The target was a bacterial type II toxin-antitoxin system RelE/ParE family toxin.

Its sequence: MPWSIVEHRSFKRSYKRLSNPAKLATNEAIGKIANNPGIGKTKVGTLTGLSVYKFKFQGQLFLIGYTLDTEVRLVYLEDIGSHQNFYRDLSR

The starting nanobody, numbered sequentially along the chain: QVQLQESGGGLVQAGGSLRLSCAASGNINDNYEEGWYRQAPGKEREFVAGIYDSDTYYADSVKGRFTISRDNAKNTVYLQMNSLKPEDTAVYYCAATDLETQEEYWGQGTQVTVSS

Here is the predicted structure of the unmutated complex.
Amino acid sequence: MPWSIVEHRSFKRSYKRLSNPAKLATNEAIGKIANNPGIGKTKVGTLTGLSVYKFKFQGQLFLIGYTLDTEVRLVYLEDIGSHQNFYRDLSR
Amino acid sequence: QVQLQESGGGLVQAGGSLRLSCAASGNINDNYEEGWYRQAPGKEREFVAGIYDSDTYYADSVKGRFTISRDNAKNTVYLQMNSLKPEDTAVYYCAATDLETQEEYWGQGTQVTVSS
Repeated sequence: MPWSIVEHRSFKRSYKRLSNPAKLATNEAIGKIANNPGIGKTKVGTLTGLSVYKFKFQGQLFLIGYTLDTEVRLVYLEDIGSHQNFYRDLSR
Repeated sequence: QVQLQESGGGLVQAGGSLRLSCAASGNINDNYEEGWYRQAPGKEREFVAGIYDSDTYYADSVKGRFTISRDNAKNTVYLQMNSLKPEDTAVYYCAATDLETQEEYWGQGTQVTVSS
């Protein structure tokens, strides 16, 4: 049974800026996360509790950052972006 | 199944340069993202630079000073570090992520010490 998805304001803003094909690829990645939130790797040393899922699309690398509430089976989508700006935006 | 070994660390004066190497054993292919991280004493490990396909990524603190590159024939990733500052002092780790499985592989680390 897939987990419920809630989108953080930062994720919604970053998602809106994606091209339509990148949005579709992102939707597929979100589906994978919702079905198995353990597929992302929990980051060490930067943001405790943050999981990151990396995927390629058209030769580019995208990162989705998310957190979990296991009591209610909820995935909080925190942001999506390139490796370049991803961690800087989340540390705010 | 992937093993990474860093080399090239050492002691260097501020303003100097070092080149780190990360030799990979095992089957690295075009589904891997590779990168460099560092950890200073008493601080959390932080991203330094990454490479995927022909695209490179840098932390703001190293942009313009550090260059990541890959030699596919040698299965080796490099980090060219120029204009080194004392705040670059850290253990530098090479890492690779299998983008299909999300599995991460880490080297043992190499010490870089920048003296003033």

Every structure and outcome I describe was a computed prediction, and none was measured in a lab.

We began with Y52→R in the binder's CDR2 and L99→N in its CDR3. Put simply, the pair was predicted to make this binder stick far less tightly. Y52 had rested against the target's K56, Q60 and L61, and L99 against its K54 and L61. The mutant had no reliable placement, perhaps because polar replacements covered that greasy leucine poorly. The starting design stayed the parent, meaning the best so far.

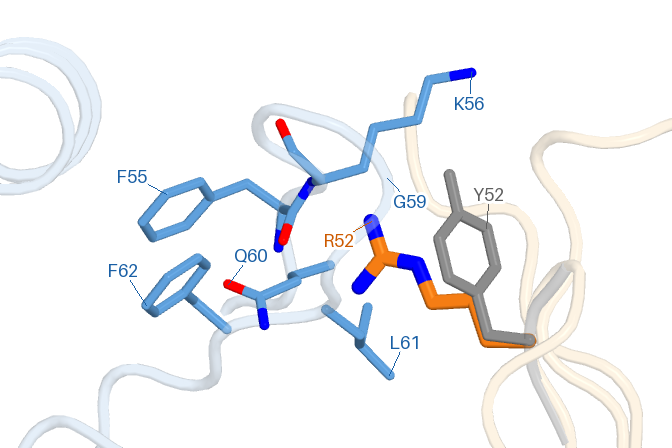
Y52→R overlaid on the parent's pose, with the old side chain gray, the new one orange, and target residues including K56, Q60 and L61 blue. Throughout, dashed lines are the polar contacts of just the one model drawn; only those that persist from model to model count as bonds in the text.

The next step made Q102→D and E104→D in CDR3. From what the model said, they likely diminished binding greatly. Q102 had touched the target's Y53 and hydrogen-bonded to its K54 backbone, while E104 lay against its K41. Aspartate may have been too short for those jobs, though no dependable complex emerged to show it.

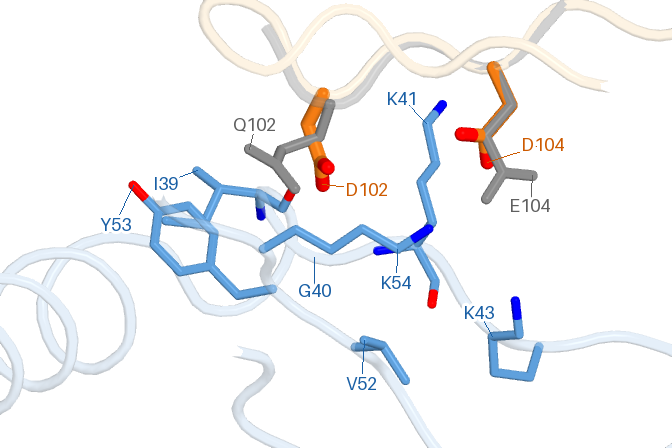
Q102→D and E104→D overlaid on the parent's pose, near target K41, Y53 and K54.

Here Y52→W and L99→E sharply lowered predicted binding, leaving the binder's position uncertain. Both original residues had touched the target's L61. Tryptophan kept an aromatic ring but added bulk, and glutamate, though it could in principle pair with the target's K54, may have put a charge where a nonpolar surface was needed.

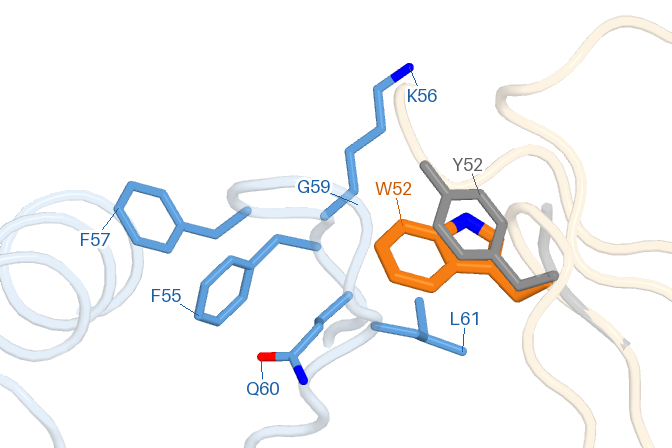
Y52→W overlaid on the parent's pose, near target K56, Q60 and L61.

Here's my read on Y57→F in CDR2 with Q102→Y: probably a large loss in predicted affinity. Y57, which had leaned on the target's L61 and H83, gave up only a hydroxyl. Q102 became a rigid ring, possibly awkward beside the target's Y53 and K54, but the docking was too uncertain to tell.

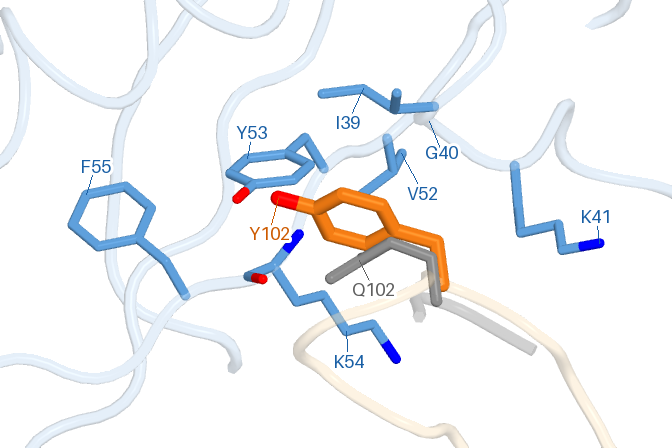
Q102→Y overlaid on the parent's pose, near target K41, Y53 and K54.

The consequence of D30→L in CDR1 with L99→W was greatly weakened binding in the model, and no convincing complex. D30 had only grazed the target's K56, whereas L99 sat against its K54 and L61. I suspect tryptophan was too large there, although removing an acid near a lysine could also have hurt.

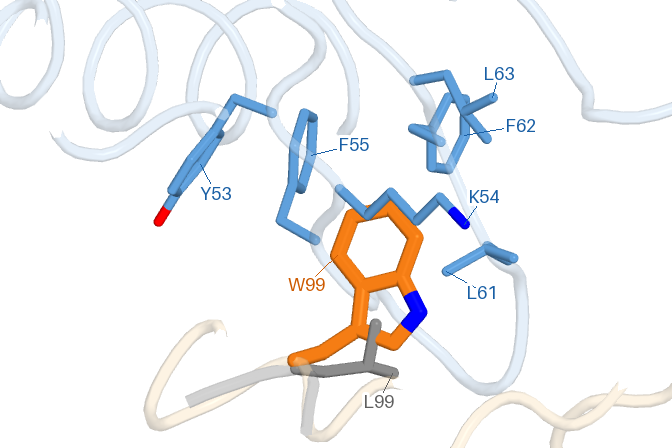
L99→W overlaid on the parent's pose, near target K54 and L61.

Then came D30→M and Q102→Y. In plain terms, the binder was expected to hold on far more loosely, and it found no clear seat. This step again removed the charge near the target's K56, and again replaced the glutamine that had bonded to the target's strand backbone. Either could have been responsible.

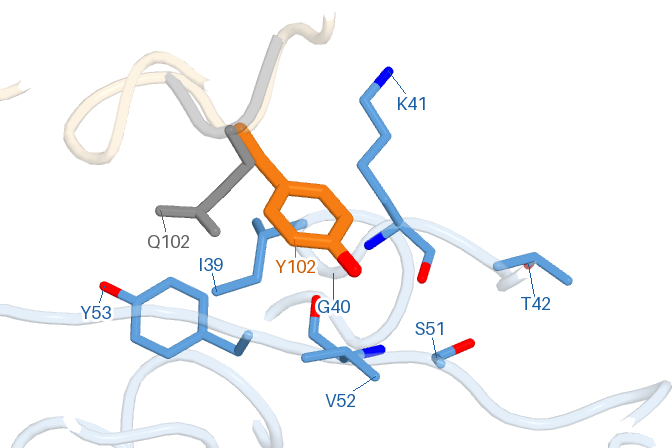
Q102→Y overlaid on the parent's pose, near target I39, K41 and Y53.

Going by the model, E33→R in CDR1 with L99→V likely diminished binding severely. E33 had formed a salt bridge with the target's K54, touched its L61 and hydrogen-bonded to its H83. With no trustworthy structure, I can only infer that arginine repelled the lysine, while the shorter valine may have covered less of the neighboring surface.

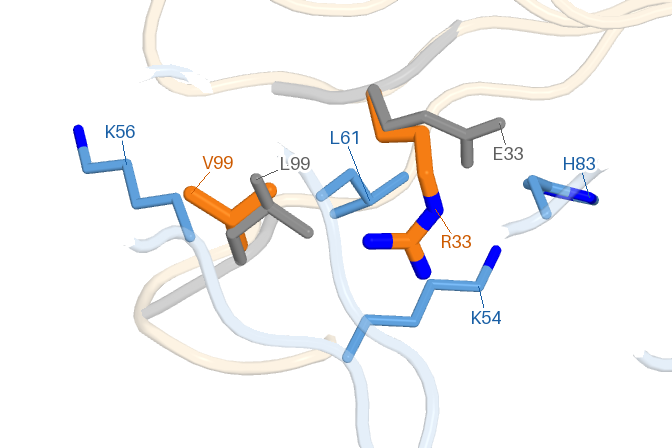
E33→R and L99→V overlaid on the parent's pose, near target K54, L61 and H83.

In the following step, E33→I and Y57→W lowered computed binding a great deal, and the binder could not be placed with confidence. Isoleucine could supply neither the salt bridge to the target's K54 nor the hydrogen bond to its H83. Tryptophan may also have crowded that histidine.

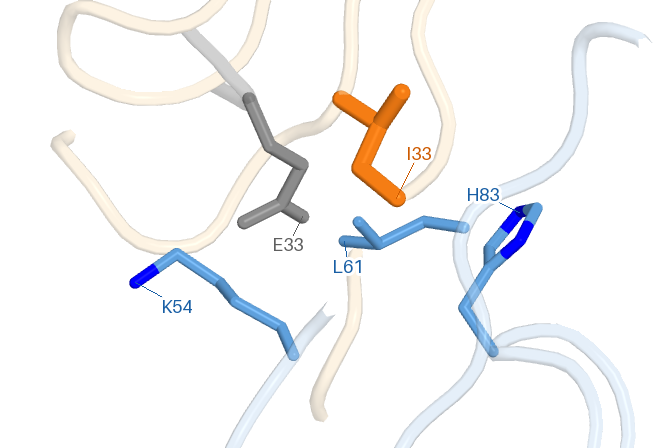
E33→I with target K54, L61 and H83.

My read on D55→A and Y57→G, both in CDR2, was probably no real difference in predicted affinity. Binder position 55 went from brushing the target's G59 and Q60 to brushing its H83. Glycine lost the tyrosine's contacts with target L61 and H83, and only skimmed Q84. In the binder's framework, F47 left target H83 and D60 lost its salt bridge to target R88. The contacts didn't explain why this cost so little. The parent was kept.

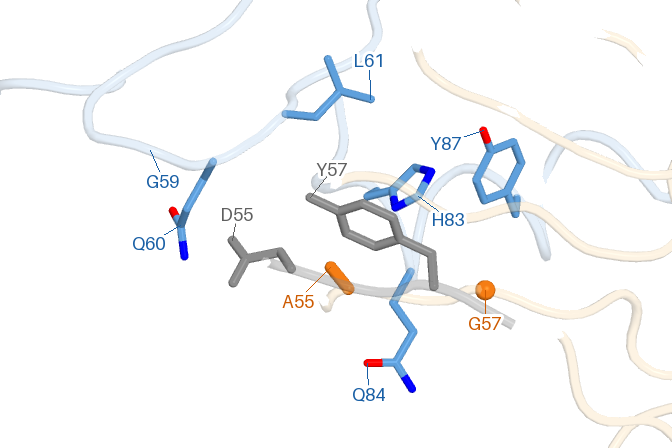
Y57→G and D55→A with target G59, Q60, L61, H83 and Q84.

For E33→I with Y52→D, the predicted consequence was much weaker binding, with no settled arrangement. The acid that had paired with the target's K54 was gone, as was the ring against its K56, Q60 and L61. A new acid near that second lysine apparently could not compensate.

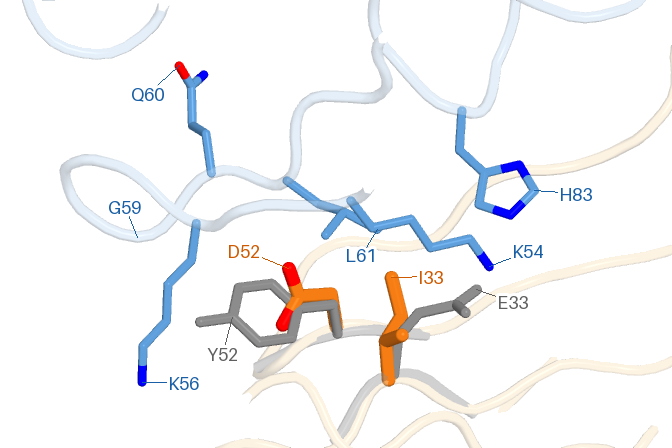
Y52→D and E33→I overlaid on the parent's pose, near target K54, K56, L61 and H83.

Simply put, D30→S with T97→Q in CDR3 made the modelled binder stick more tightly. Serine just grazed the target's K56, as aspartate had. Glutamine kept threonine's contact with the target's K54 and added a hydrogen bond to it, plausibly because its longer side chain could reach the lysine's amine. That seemed the likelier cause, though the mutations weren't separated. Both were carried into the new parent.

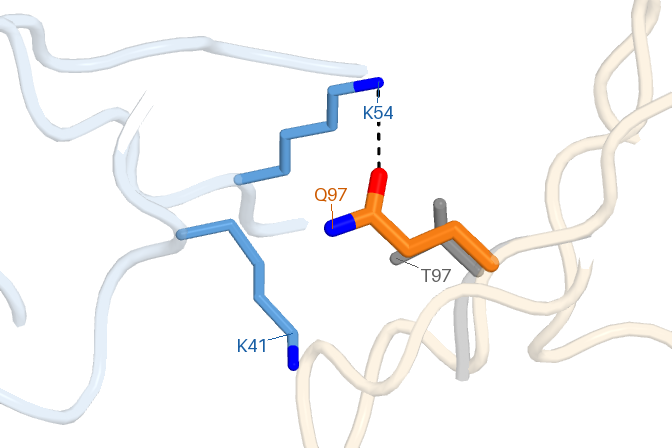
T97→Q with target K41 and K54.

By the model's account, Y57→F and Q97→K likely diminished binding greatly, and the complex became doubtful. In this parent, Y57 lay against the target's H83 and Q84, and Q97 bonded to its K54. Lysine cannot accept that hydrogen bond, and would presumably have set one positive charge against another.

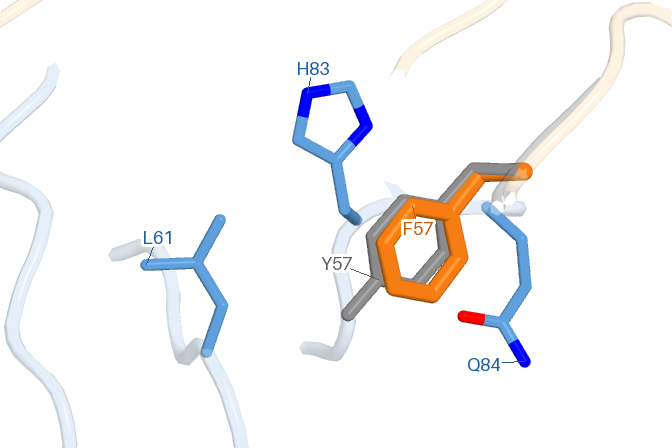
Y57→F overlaid on the parent's pose, near target L61, H83 and Q84.

Here Y57→F with Q102→A steeply lowered expected binding, and no reliable fit was found. The parent's Q102 touched the target's I39, K41 and Y53 and bonded to its K54 backbone, a span that alanine probably could not cover. The hydroxyl missing from binder position 57 may have mattered too.

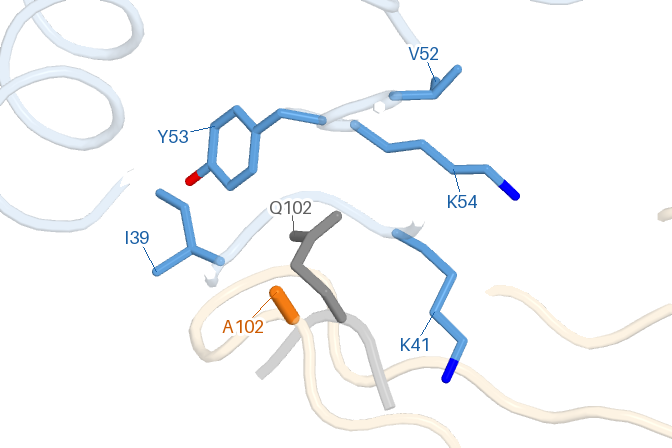
Q102→A with target I39, K41, Y53 and K54.

Here's how I read Y52→V with Y57→Q: probably a large gain in computed affinity. Valine kept the contacts with the target's K56 and L61 using much less bulk. Where tyrosine had rested on the target's H83 and Q84, glutamine lay against S82 and H83 and hydrogen-bonded to the backbones of L61 and H83.

The surroundings shifted as well. The target's K56 lost its hydrogen bond with binder N31, but gained a backbone hydrogen bond with binder S30, plus close contact and a salt bridge with binder D53. Slimmer side chains may have let CDR2 settle closer, though I couldn't credit either alone. This design became the parent.

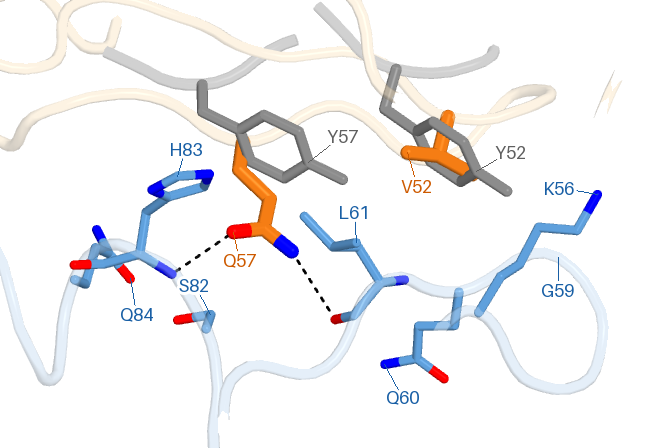
Y52→V and Y57→Q with target K56, L61, S82 and H83.

The modelled consequence of Q57→F with E103→W in CDR3 was weakened binding. Phenylalanine touched the target's L61 and H83 but lacked glutamine's hydrogen bonds to their backbones. Tryptophan gave up the salt bridge to the target's K41 and found no lasting partner. Binder D55 also lost its hold on target Q60 and the L61 backbone. Added nonpolar surface seemed a poor trade for those polar links.

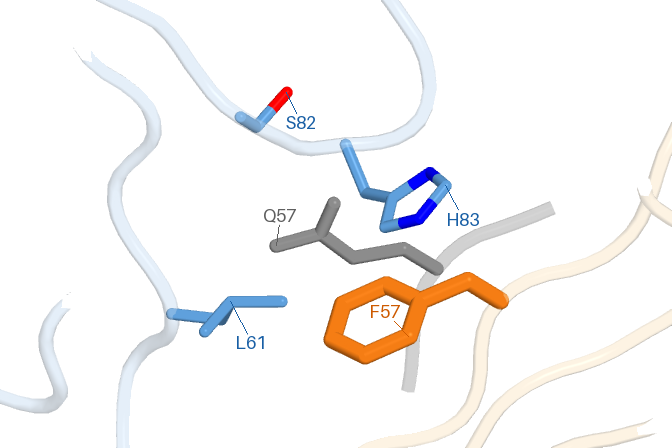
Q57→F with target L61, S82 and H83.

Q57→Y and Q97→T restored two starting residues. Put simply, the binder was predicted to stick less tightly. Tyrosine touched the target's L61 and S82 and kept the bond to the L61 backbone, but lost the one to H83. Threonine scarcely reached target K54. Binder D55 let go of target Q60 and L61, and binder D60 lost its hydrogen bond to target Q84. This supported the two glutamines as a pair, without dividing the credit.

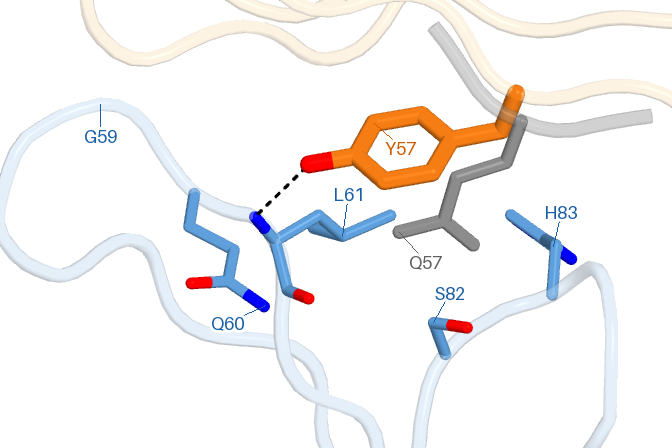
Q57→Y with target Q60, L61, S82 and H83.

From what the model said, D55→L with L99→V likely diminished binding drastically, leaving no credible docking. D55 had sat against the target's Q60 and bonded to its L61 backbone, which leucine's side chain cannot do. Valine preserved L99's nonpolar character, but perhaps lacked its reach toward the target's K54 and L61.

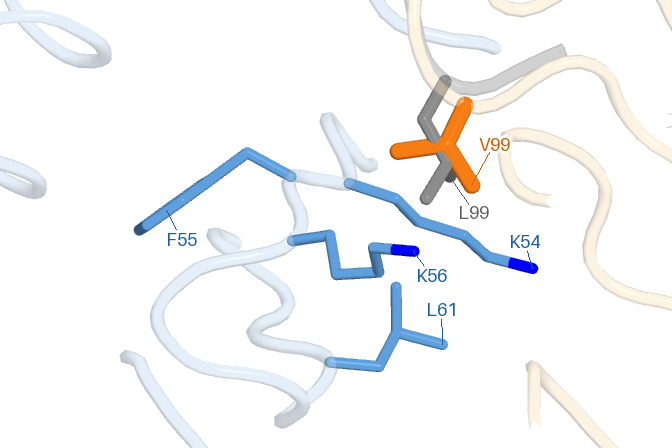
L99→V with target K54, K56 and L61.

Here A59→G in CDR2 with L99→S greatly lowered predicted binding, and the binder's placement was unresolved. A59 had made no consistent target contact, so I suspected the loss of leucine's cover over the target's K54 and L61. Still, glycine could have loosened CDR2.

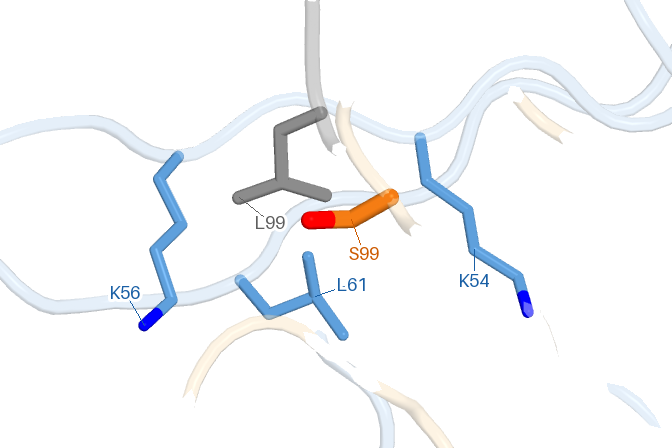
L99→S with target K54, K56 and L61.

The best design overall carried D30→S, Y52→V, Y57→Q and T97→Q. It was predicted to bind far better than the start, with a confidently modelled interface.

Its sequence: QVQLQESGGGLVQAGGSLRLSCAASGNINSNYEEGWYRQAPGKEREFVAGIVDSDTQYADSVKGRFTISRDNAKNTVYLQMNSLKPEDTAVYYCAAQDLETQEEYWGQGTQVTVSS

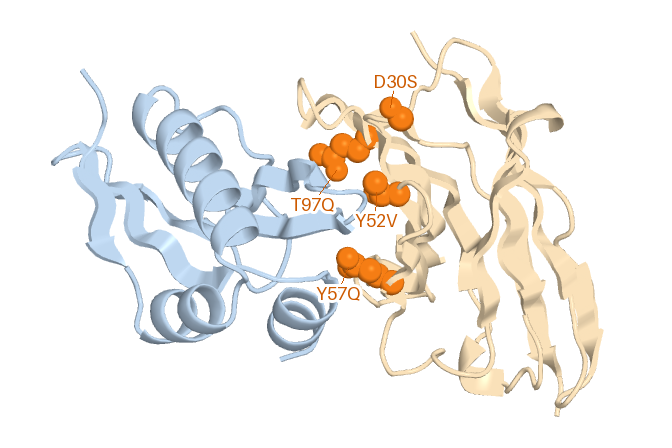
The whole final complex, with the target pale blue, the binder pale orange, and side chains that differ from the start as orange spheres.

So what did this target want? The predictions favored acids facing its lysines: binder E33 at K54, D53 at K56 and E103 at K41, along with framework D60 at the target's R88. Around the target's L61, they favored modest nonpolar side chains, the binder's V52 and L99. They also favored polar residues that could reach hydrogen-bond partners: binder D55 and Q57 at the target's backbone around L61 and H83, Q97 at its K54, and Q102 at that lysine's backbone.

They argued against stripping or reversing the charge at binder position 33, putting lysine at 97, or exchanging Q57 for an aromatic ring. Every step that replaced E33, L99 or Q102 fared far worse. Because mutations always came in pairs, these single-position preferences remained inferences, but together they pointed to a compact nonpolar patch ringed by acids and glutamines.